Substitutions in a minibinder against peptide deformylase

The target is peptide deformylase from Bacteria candidate phyla.

Target sequence: MIIPIQTNPNNPILRQKAKEVKEITAEIKRLILDMEETMEKAAGVGLAAPQIGQSLRVLVAKSNDEPRTFRGQSIFARKRGPQKVRGEIIALINPEIKKFSRKKVVMEEGCLSLPKQFSLIERPAKIKVKGLTEEGEKIKIKINGLLARIIQHEIDHLDGILIIDRIK

Starting binder: GEEERRTLREKLRELERIAASPRSRDPVALAERLYDVIAYLRENNLSPEATKAFQKAFAFSGPAGKEALERAIEVLRELVR

Folding the sequences together gives this model.
């Protein structure tokens, strides 16, 4: 289902810390599907659950390149049916950044929750992040490039942080 | 430097392959390649002109950004010539 995106920098749902997912239920899997559909409809490359009104630590992101886990696990969400979707989708539950690179990159960012706003944002170039897949597998991945920026952006949403808070 | 020019040529070739393939043009793959060029240019303090051109191409993803992308590619071609 496509769900309306929460906007306004003072919206409480966007400003509170999202709660950990304690159990991956059918409702959590439905939430992930709704987030994917909503992100695709909005032509976004990432989405956090608070942006559709759910204060839970769940994010989705698109990536053309699959990041490699330490144990060779796939982190792309399951395919729905037989066709391939360009720009595979990654879903992470309870994501936590374990390490930030010292090197940083400045890049322009927008946000679906802050329409028509684009700001230059400095972020670590690489991250190490852990979390759960929608199947409940524990994963740890090293991410660089655009995906690292997307994941950091979406984790900020889980902590009630918007890009306007990071403008220099 | 010569190594920086070689690296930028490699990035340009990769970007040109994606840009020249209309049937398989992937907005995510394009965004990733643009990001990679911008990050490299900024990290090495290379060409503010090329950096600005690529930032415009990155900001205007999809069909609306086609002109910005073509200009960014031309600026990069001149830089690595």
């Amino acid at each position: 289902m496509i769900i309306p995106i929460q906007t306004n920098p003072n919206n409480p749902i966007l400003r509170q810390k999202a709660k950990e997912v304690k159990e991956i239920t059918a409702e959590i899997k439905r939430l992930i599907l709704d987030m994917e559909e909503t992100m695709e409809k909005a032509a976004g490359v990432g989405l956090a659950a608070p942006q559709i009104g759910q204060s839970l630590r769940v994010l989705v992101a698109k990536s053309n390149d699959e990041p490699r886990t330490f144990r060779g696990q796939s982190i792309f969400a399951r395919k729905r049916g037989p066709q391939k979707v360009r720009g595979e989708i990654i879903a992470l539950i309870n994501p936590e950044i374990k390490k930030f690179s010292r090197k940083k990159v400045v890049m322009e960012e927008g946000c679906l929750s802050l329409p028509k706003q684009f700001s230059l944002i400095e972020r670590p170039a690489k991250i190490k992040v852990k979390g759960l897949t929608e199947e409940g597998e524990k994963i740890k991945i090293k991410i660089n490039g655009l995906l690292a920026r997307i994941i950091q952006h979406e984790i900020d949403h889980l902590d009630g942080i918007l890009i306007i808070d990071r403008i220099k | 430097g010569e190594e920086e020019r070689r690296t930028l040529r490699e990035k340009l070739r990769e970007l040109e392959r994606i840009a020249a393939s209309p049937r398989s043009r992937d907005p995510v793959a394009l965004a990733e390649r643009l990001y990679d060029v911008i990050a490299y240019l900024r990290e090495n303090n290379l060409s503010p002109e090329a950096t600005k051109a690529f930032q415009k191409a990155f900001a205007f993803s999809g069909p609306a950004g086609k002109e910005a992308l073509e200009r960014a590619i031309e600026v990069l071609r001149e830089l690595v010539r």

Every structure and outcome here comes from computing and comparing predicted interfaces, and nothing is measured.

Trial 1 puts asparagine in place of the binder's Asp26, a loop residue resting against the target's Arg86. With this substitution, the binder is predicted to bind more tightly, and the variant becomes the baseline. Asn26 still lies against Arg86. It keeps roughly the same shape but drops the negative charge, so a neutral amide may suit this spot better, though the contacts don't show why.

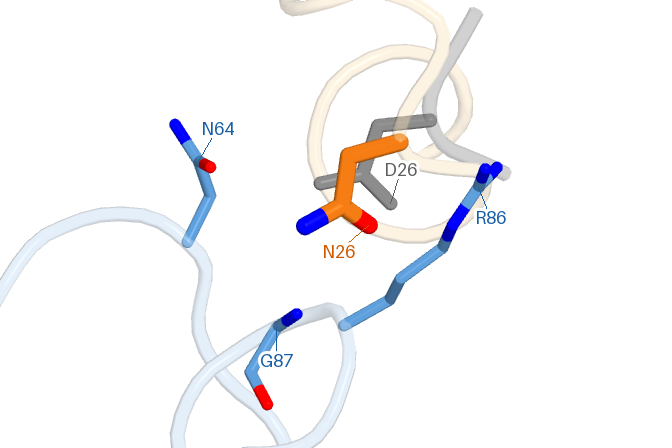
Asparagine in place of Asp26 near the target's Asn64, Arg86 and Gly87, with the old side chain gray, the new one orange and target residues blue. In every panel, a dashed line is a polar contact in that particular model; the text follows the consensus of the predictions, so the two can differ.

Trial 2 tries glutamine in place of Asn26, arginine in place of Val28 and leucine in place of Ala29. Asn26 touches the target's Arg86, while in helix 2 Val28 meets Lys62, Ser63 and Asn64, and Ala29 meets Asn64. Predicted binding is far weaker than for the baseline, which stays. The model cannot place this binder reliably. Three larger side chains may crowd the target's loop, and arginine could repel Lys62, but their effects can't be separated.

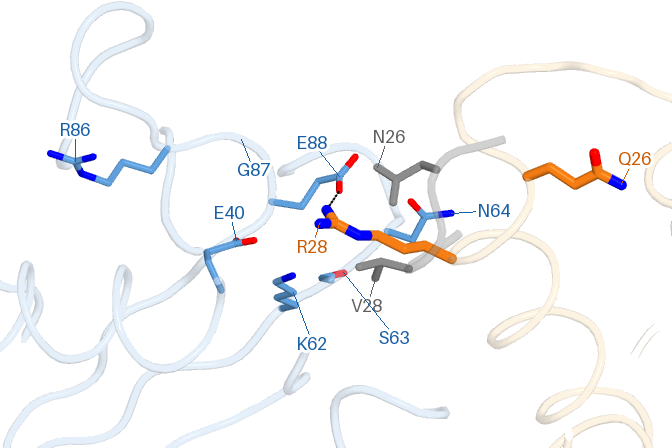
Arginine in place of Val28 and glutamine in place of Asn26, with target residues including Lys62, Ser63, Asn64 and Arg86.

Trial 3 has methionine in place of Glu32 and phenylalanine in place of Arg42, both in helix 2. Glu32 hydrogen-bonds to the backbone of the target's Asn64 and touches Leu146, though it sits near the similarly charged Asp65. Arg42 hydrogen-bonds to the backbone of Val106. The computed verdict is much worse, and both are dropped. Met32 lies against Ser63, Asn64, Asp65 and Leu146, and Phe42 against Lys104, Val105 and Val106. Both hydrogen bonds go, as does the salt bridge from the binder's Glu43 to Lys103. Greasy contact, plus a new bond from the binder's Gln55 to Val106, apparently can't make up for that.

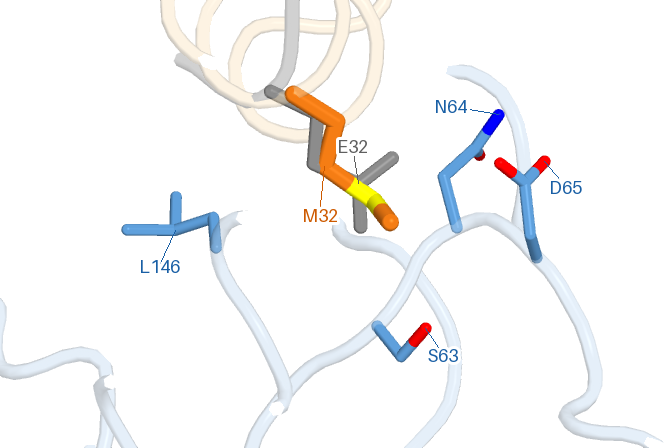
Methionine in place of Glu32, beside the target's Ser63, Asn64, Asp65 and Leu146.

Trial 4 puts glutamine in place of Arg42, the residue bonded to the target's Val106 backbone. The binder now appears to bind more tightly in the model, and this becomes the baseline. Gln42 keeps the hydrogen bond and also nestles against Val106. Elsewhere on the binder, Tyr35 reaches Val105 and Gln55 bonds to the Val106 backbone. A shorter, neutral amide probably fits this target strand better while still satisfying its backbone.

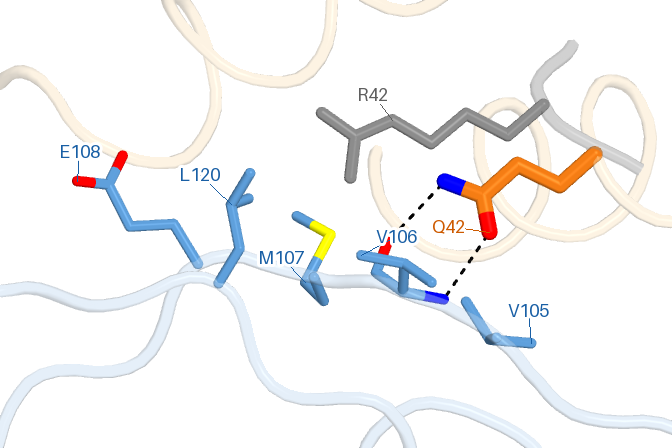
Glutamine in place of Arg42, with the target's Val105, Val106, Met107 and Glu108.

Trial 5 combines leucine in place of Val28 with glutamate in place of Gln55. Val28 touches the target's Lys62, Ser63 and Asn64, and Gln55, in helix 3, bonds to the Val106 backbone. Modelled binding is stronger than for the baseline, so both carry forward. Leu28 rests on Lys62 and Ser63, while Glu55 only grazes Val106 and Met107. The binder's Glu32 trades a hydrogen bond to Ser63 for one to Asn64. Leucine may fit the loop better, but neither substitution is tested alone.

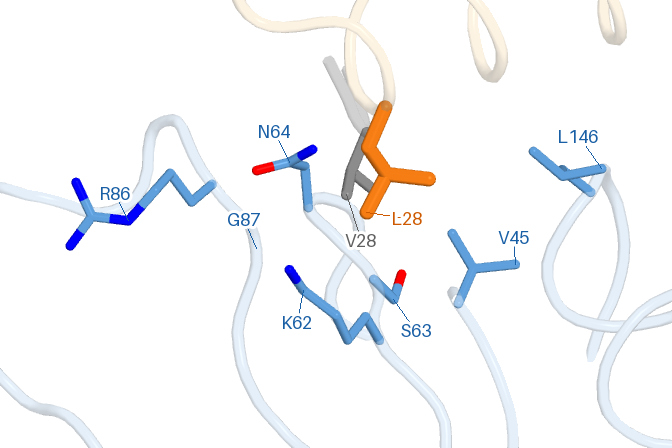
Leucine in place of Val28, with target residues including Val45, Lys62, Ser63 and Asn64.

Trial 6 tries tyrosine in place of Gln42, which hydrogen-bonds to the target's Val106 backbone. The predicted verdict is worse, so glutamine stays. Tyr42 leans on Val105 and Val106 without that bond. The binder's Ala39 also loses Val105, while Glu43 picks up Ala125. Together with the earlier phenylalanine, this suggests that an aromatic ring is a poor replacement for a flexible side chain able to bond to the backbone.

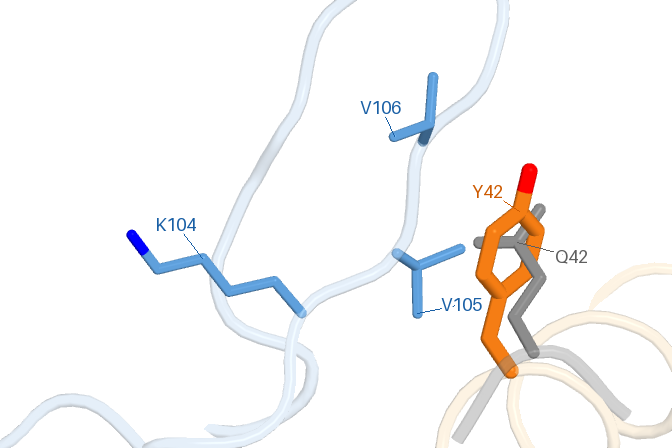
Tyrosine in place of Gln42, beside the target's Lys104, Val105 and Val106.

Trial 7 puts glutamate in place of Arg25, a binder loop residue with no lasting target contact. The binder is expected to bind about as tightly as before, and the baseline is unchanged. Glu25 just brushes the target's Arg86, and the binder's Glu43 reaches Ala125. Position 25 is probably too peripheral for even a charge reversal to matter much.

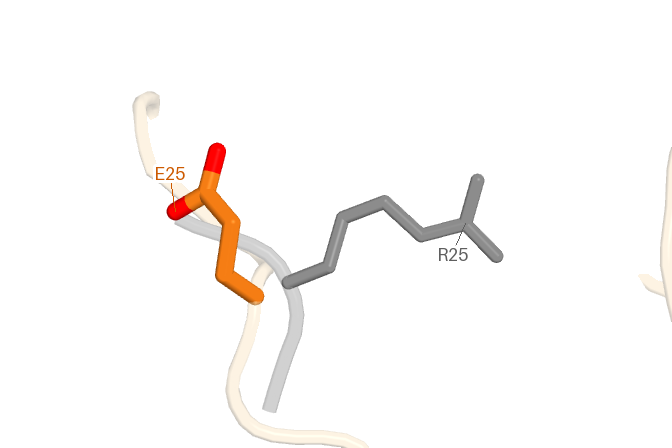
Glutamate in place of Arg25, with no target residue near enough to draw.

Trial 8 pairs phenylalanine in place of Asn26 with arginine in place of Glu32. In the current baseline, Asn26 touches the target's Val85 and bonds to its backbone. Glu32 bonds to Asn64, including its backbone, and touches Leu146 close to Asp65. Predicted binding is far weaker, and the pair is discarded. No dependable bound arrangement emerges. Arginine looks attractive next to Asp65, but both substitutions swap hydrogen-bonding residues for bulkier ones of different chemistry, and either could be responsible.

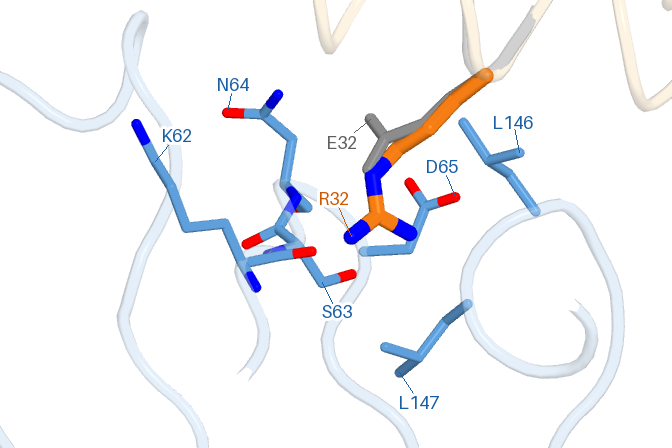
Arginine in place of Glu32, laid onto the earlier design's pose, with target residues including Asn64, Asp65 and Leu146.

Trial 9 has tyrosine in place of Phe58, which sits in helix 3 against the target's Met107. The computed verdict is steady, and the baseline keeps phenylalanine. Tyr58 makes the same contact, so the ring presumably does the work and the hydroxyl adds little.

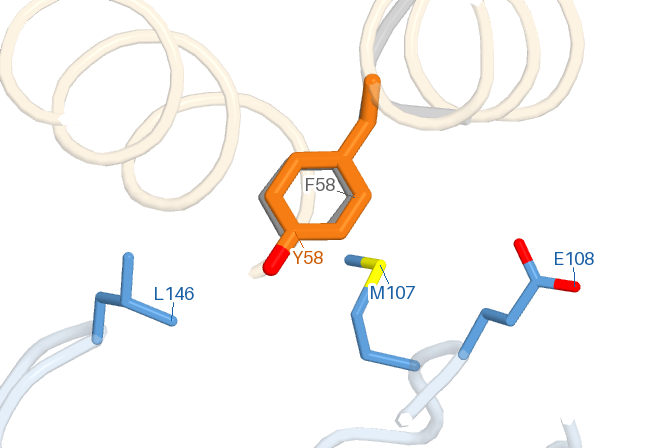
Tyrosine in place of Phe58, near the target's Met107, Glu108 and Leu146.

Trial 10 tries phenylalanine in place of Arg33 and arginine in place of Tyr35, both in helix 2. Arg33 forms a salt bridge with the target's Asp65. Tyr35 lies against Val105, Met107, Gly145, Leu146 and Arg149, and hydrogen-bonds to Arg149. The binder is predicted to bind far less tightly, so neither is kept. Its position on the target becomes uncertain. Losing the salt bridge and putting a positive charge into a largely hydrophobic patch beside Arg149 are both plausible causes.

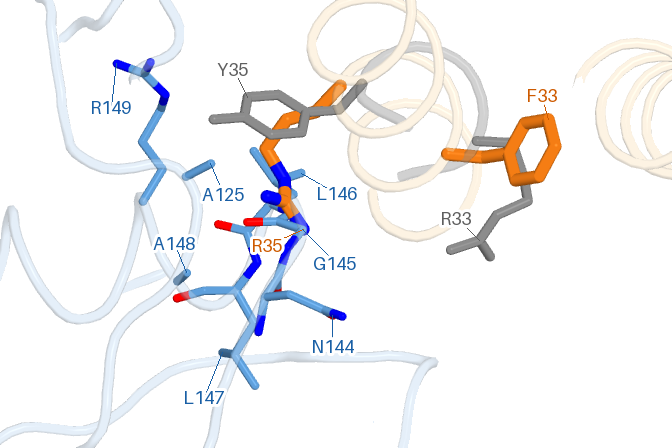
Arginine in place of Tyr35 and phenylalanine in place of Arg33, laid onto the earlier pose, with target residues including Gly145, Leu146 and Arg149.

Trial 11 brings glutamate in place of Arg25, glycine in place of Ala29 and isoleucine in place of Val37. Ala29 grazes the target's Asn64, and the other two have no consistent contact. Modelled binding is about the same as for the baseline, which stands. Gly29 still skims Asn64, and Glu25 and Ile37 stay off the interface, which likely explains why so little changes.

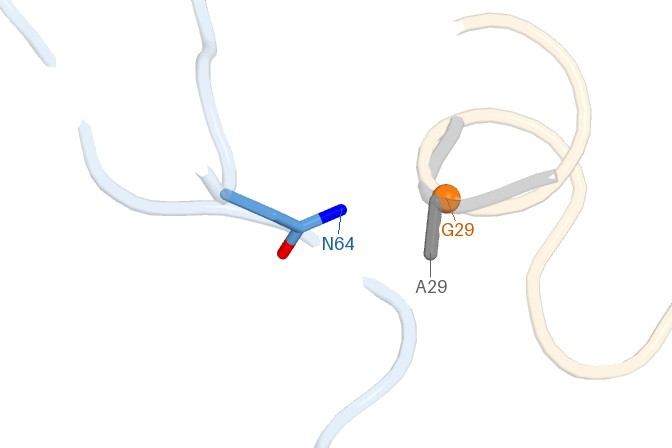
Glycine in place of Ala29, next to the target's Asn64.

Trial 12 puts valine in place of Ile38 and methionine in place of Phe58, positions in helices 2 and 3 that both touch the target's Met107. The predicted verdict is worse, and both are dropped. Val38 and Met58 still reach Met107, so the contacts alone don't explain it. A shorter branch and a missing ring may cover the methionine less snugly, though the blame can't be divided.

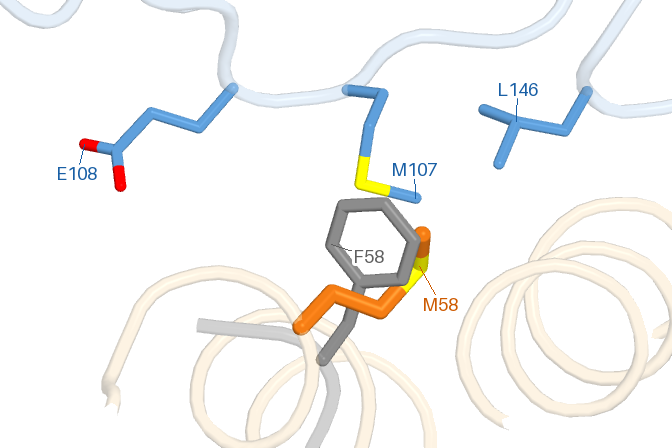
Methionine in place of Phe58, with the target's Met107, Glu108 and Leu146.

Trial 13 has alanine in place of Arg33, arginine in place of Ala39 and tyrosine in place of Phe58. The original residues form the salt bridge to the target's Asp65, touch Val105 and touch Met107, respectively. In the model, the binder appears to bind far less tightly, and the baseline stays. No trustworthy docking is found. Tyr58 is tolerated alone, so suspicion falls on the removed salt bridge, a long charged side chain crowding Val105, or both.

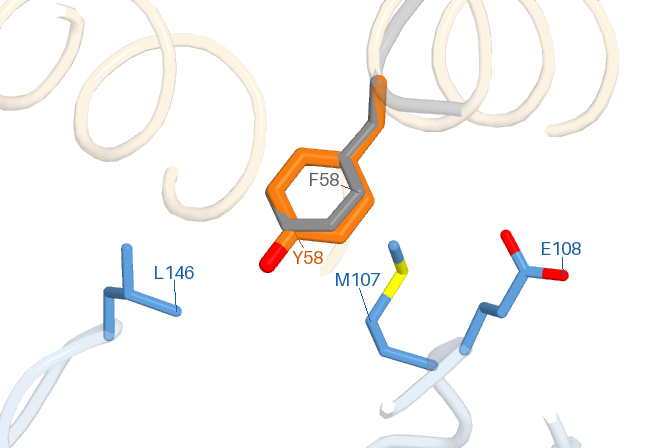
Tyrosine in place of Phe58, laid onto the earlier pose, with the target's Met107, Glu108 and Leu146.

Trial 14 combines glutamate in place of Arg25, tyrosine in place of Phe58 and leucine in place of Phe60. Phe58 touches the target's Met107, while the loop residues Arg25 and Phe60 have no regular contact. Predicted binding is stronger, and all three enter the baseline. Tyr58 stays on Met107 and the other two remain off the target, so the contacts offer no explanation. Glu25 and Tyr58 each change little alone, which points to an indirect effect of Leu60 or of the combination.

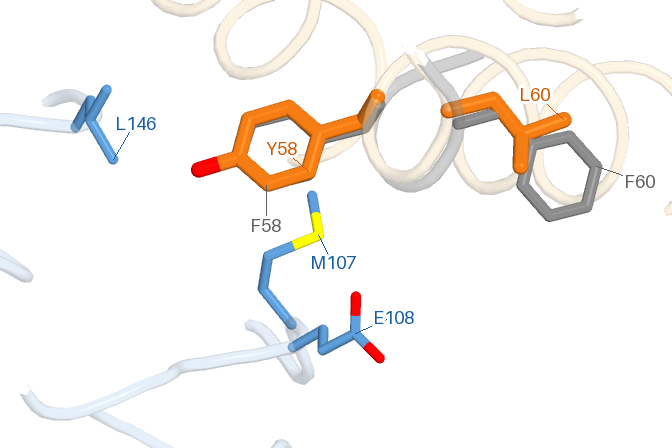
Tyrosine in place of Phe58 and leucine in place of Phe60, with the target's Met107, Glu108 and Leu146.

Trial 15 tries methionine in place of Tyr35, which touches the target's Met107, Gly145, Leu146 and Arg149 and hydrogen-bonds to Arg149. The computed verdict is much worse, so tyrosine stays. Met35 touches the same residues but loses the hydrogen bond. The binder's Glu43 also loses a backbone hydrogen bond to Lys103, while Leu28 reaches Asn64 and Asp36 moves away from Asp65. Hydrophobic contact alone seems insufficient here, with the ring, the hydroxyl or both likely needed.

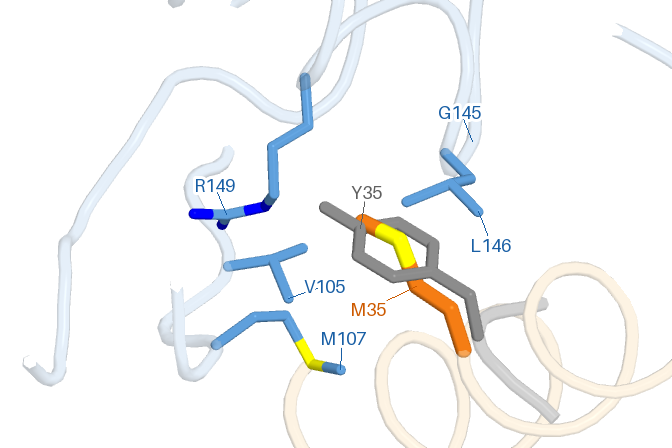
Methionine in place of Tyr35, with the target's Val105, Met107, Gly145, Leu146 and Arg149.

The best design is the one from trial 14, which is predicted to bind far better than the start, with a confidently modelled interface. It carries Glu25, Asn26, Leu28, Gln42, Glu55, Tyr58 and Leu60.

Final binder: GEEERRTLREKLRELERIAASPRSENPLALAERLYDVIAYLQENNLSPEATKAFEKAYALSGPAGKEALERAIEVLRELVR

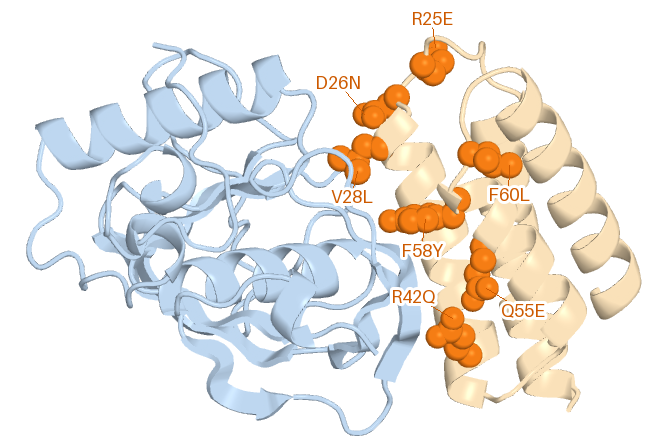
The final complex, with the target pale blue, the binder pale orange and side chains that differ from the start as orange spheres.

For this target, the predictions favor an interface carried mainly by the binder's helix 2. Tyr35 covers the patch around the target's Met107 and Leu146 and bonds to Arg149, with Ile38 and an aromatic residue at binder position 58 also resting on Met107. Along the target's strand, they favor glutamine at position 42 for the Val106 backbone, with small Ala39 against Val105 and Glu43 at Lys103. At the target's loop, they favor neutral Asn26 and Glu32 bonding to Asn64, Leu28 against Lys62 and Ser63, and Arg33 paired with Asp65. The evidence for positions 28, 32, 33, 38 and 39 comes only from combined substitutions, so it is less certain.

The predictions argue against replacing Tyr35, putting a ring at position 42, enlarging several loop-facing residues at once, or thinning the packing around the target's Met107. Above all, they discourage trading a hydrogen bond for hydrophobic contact alone.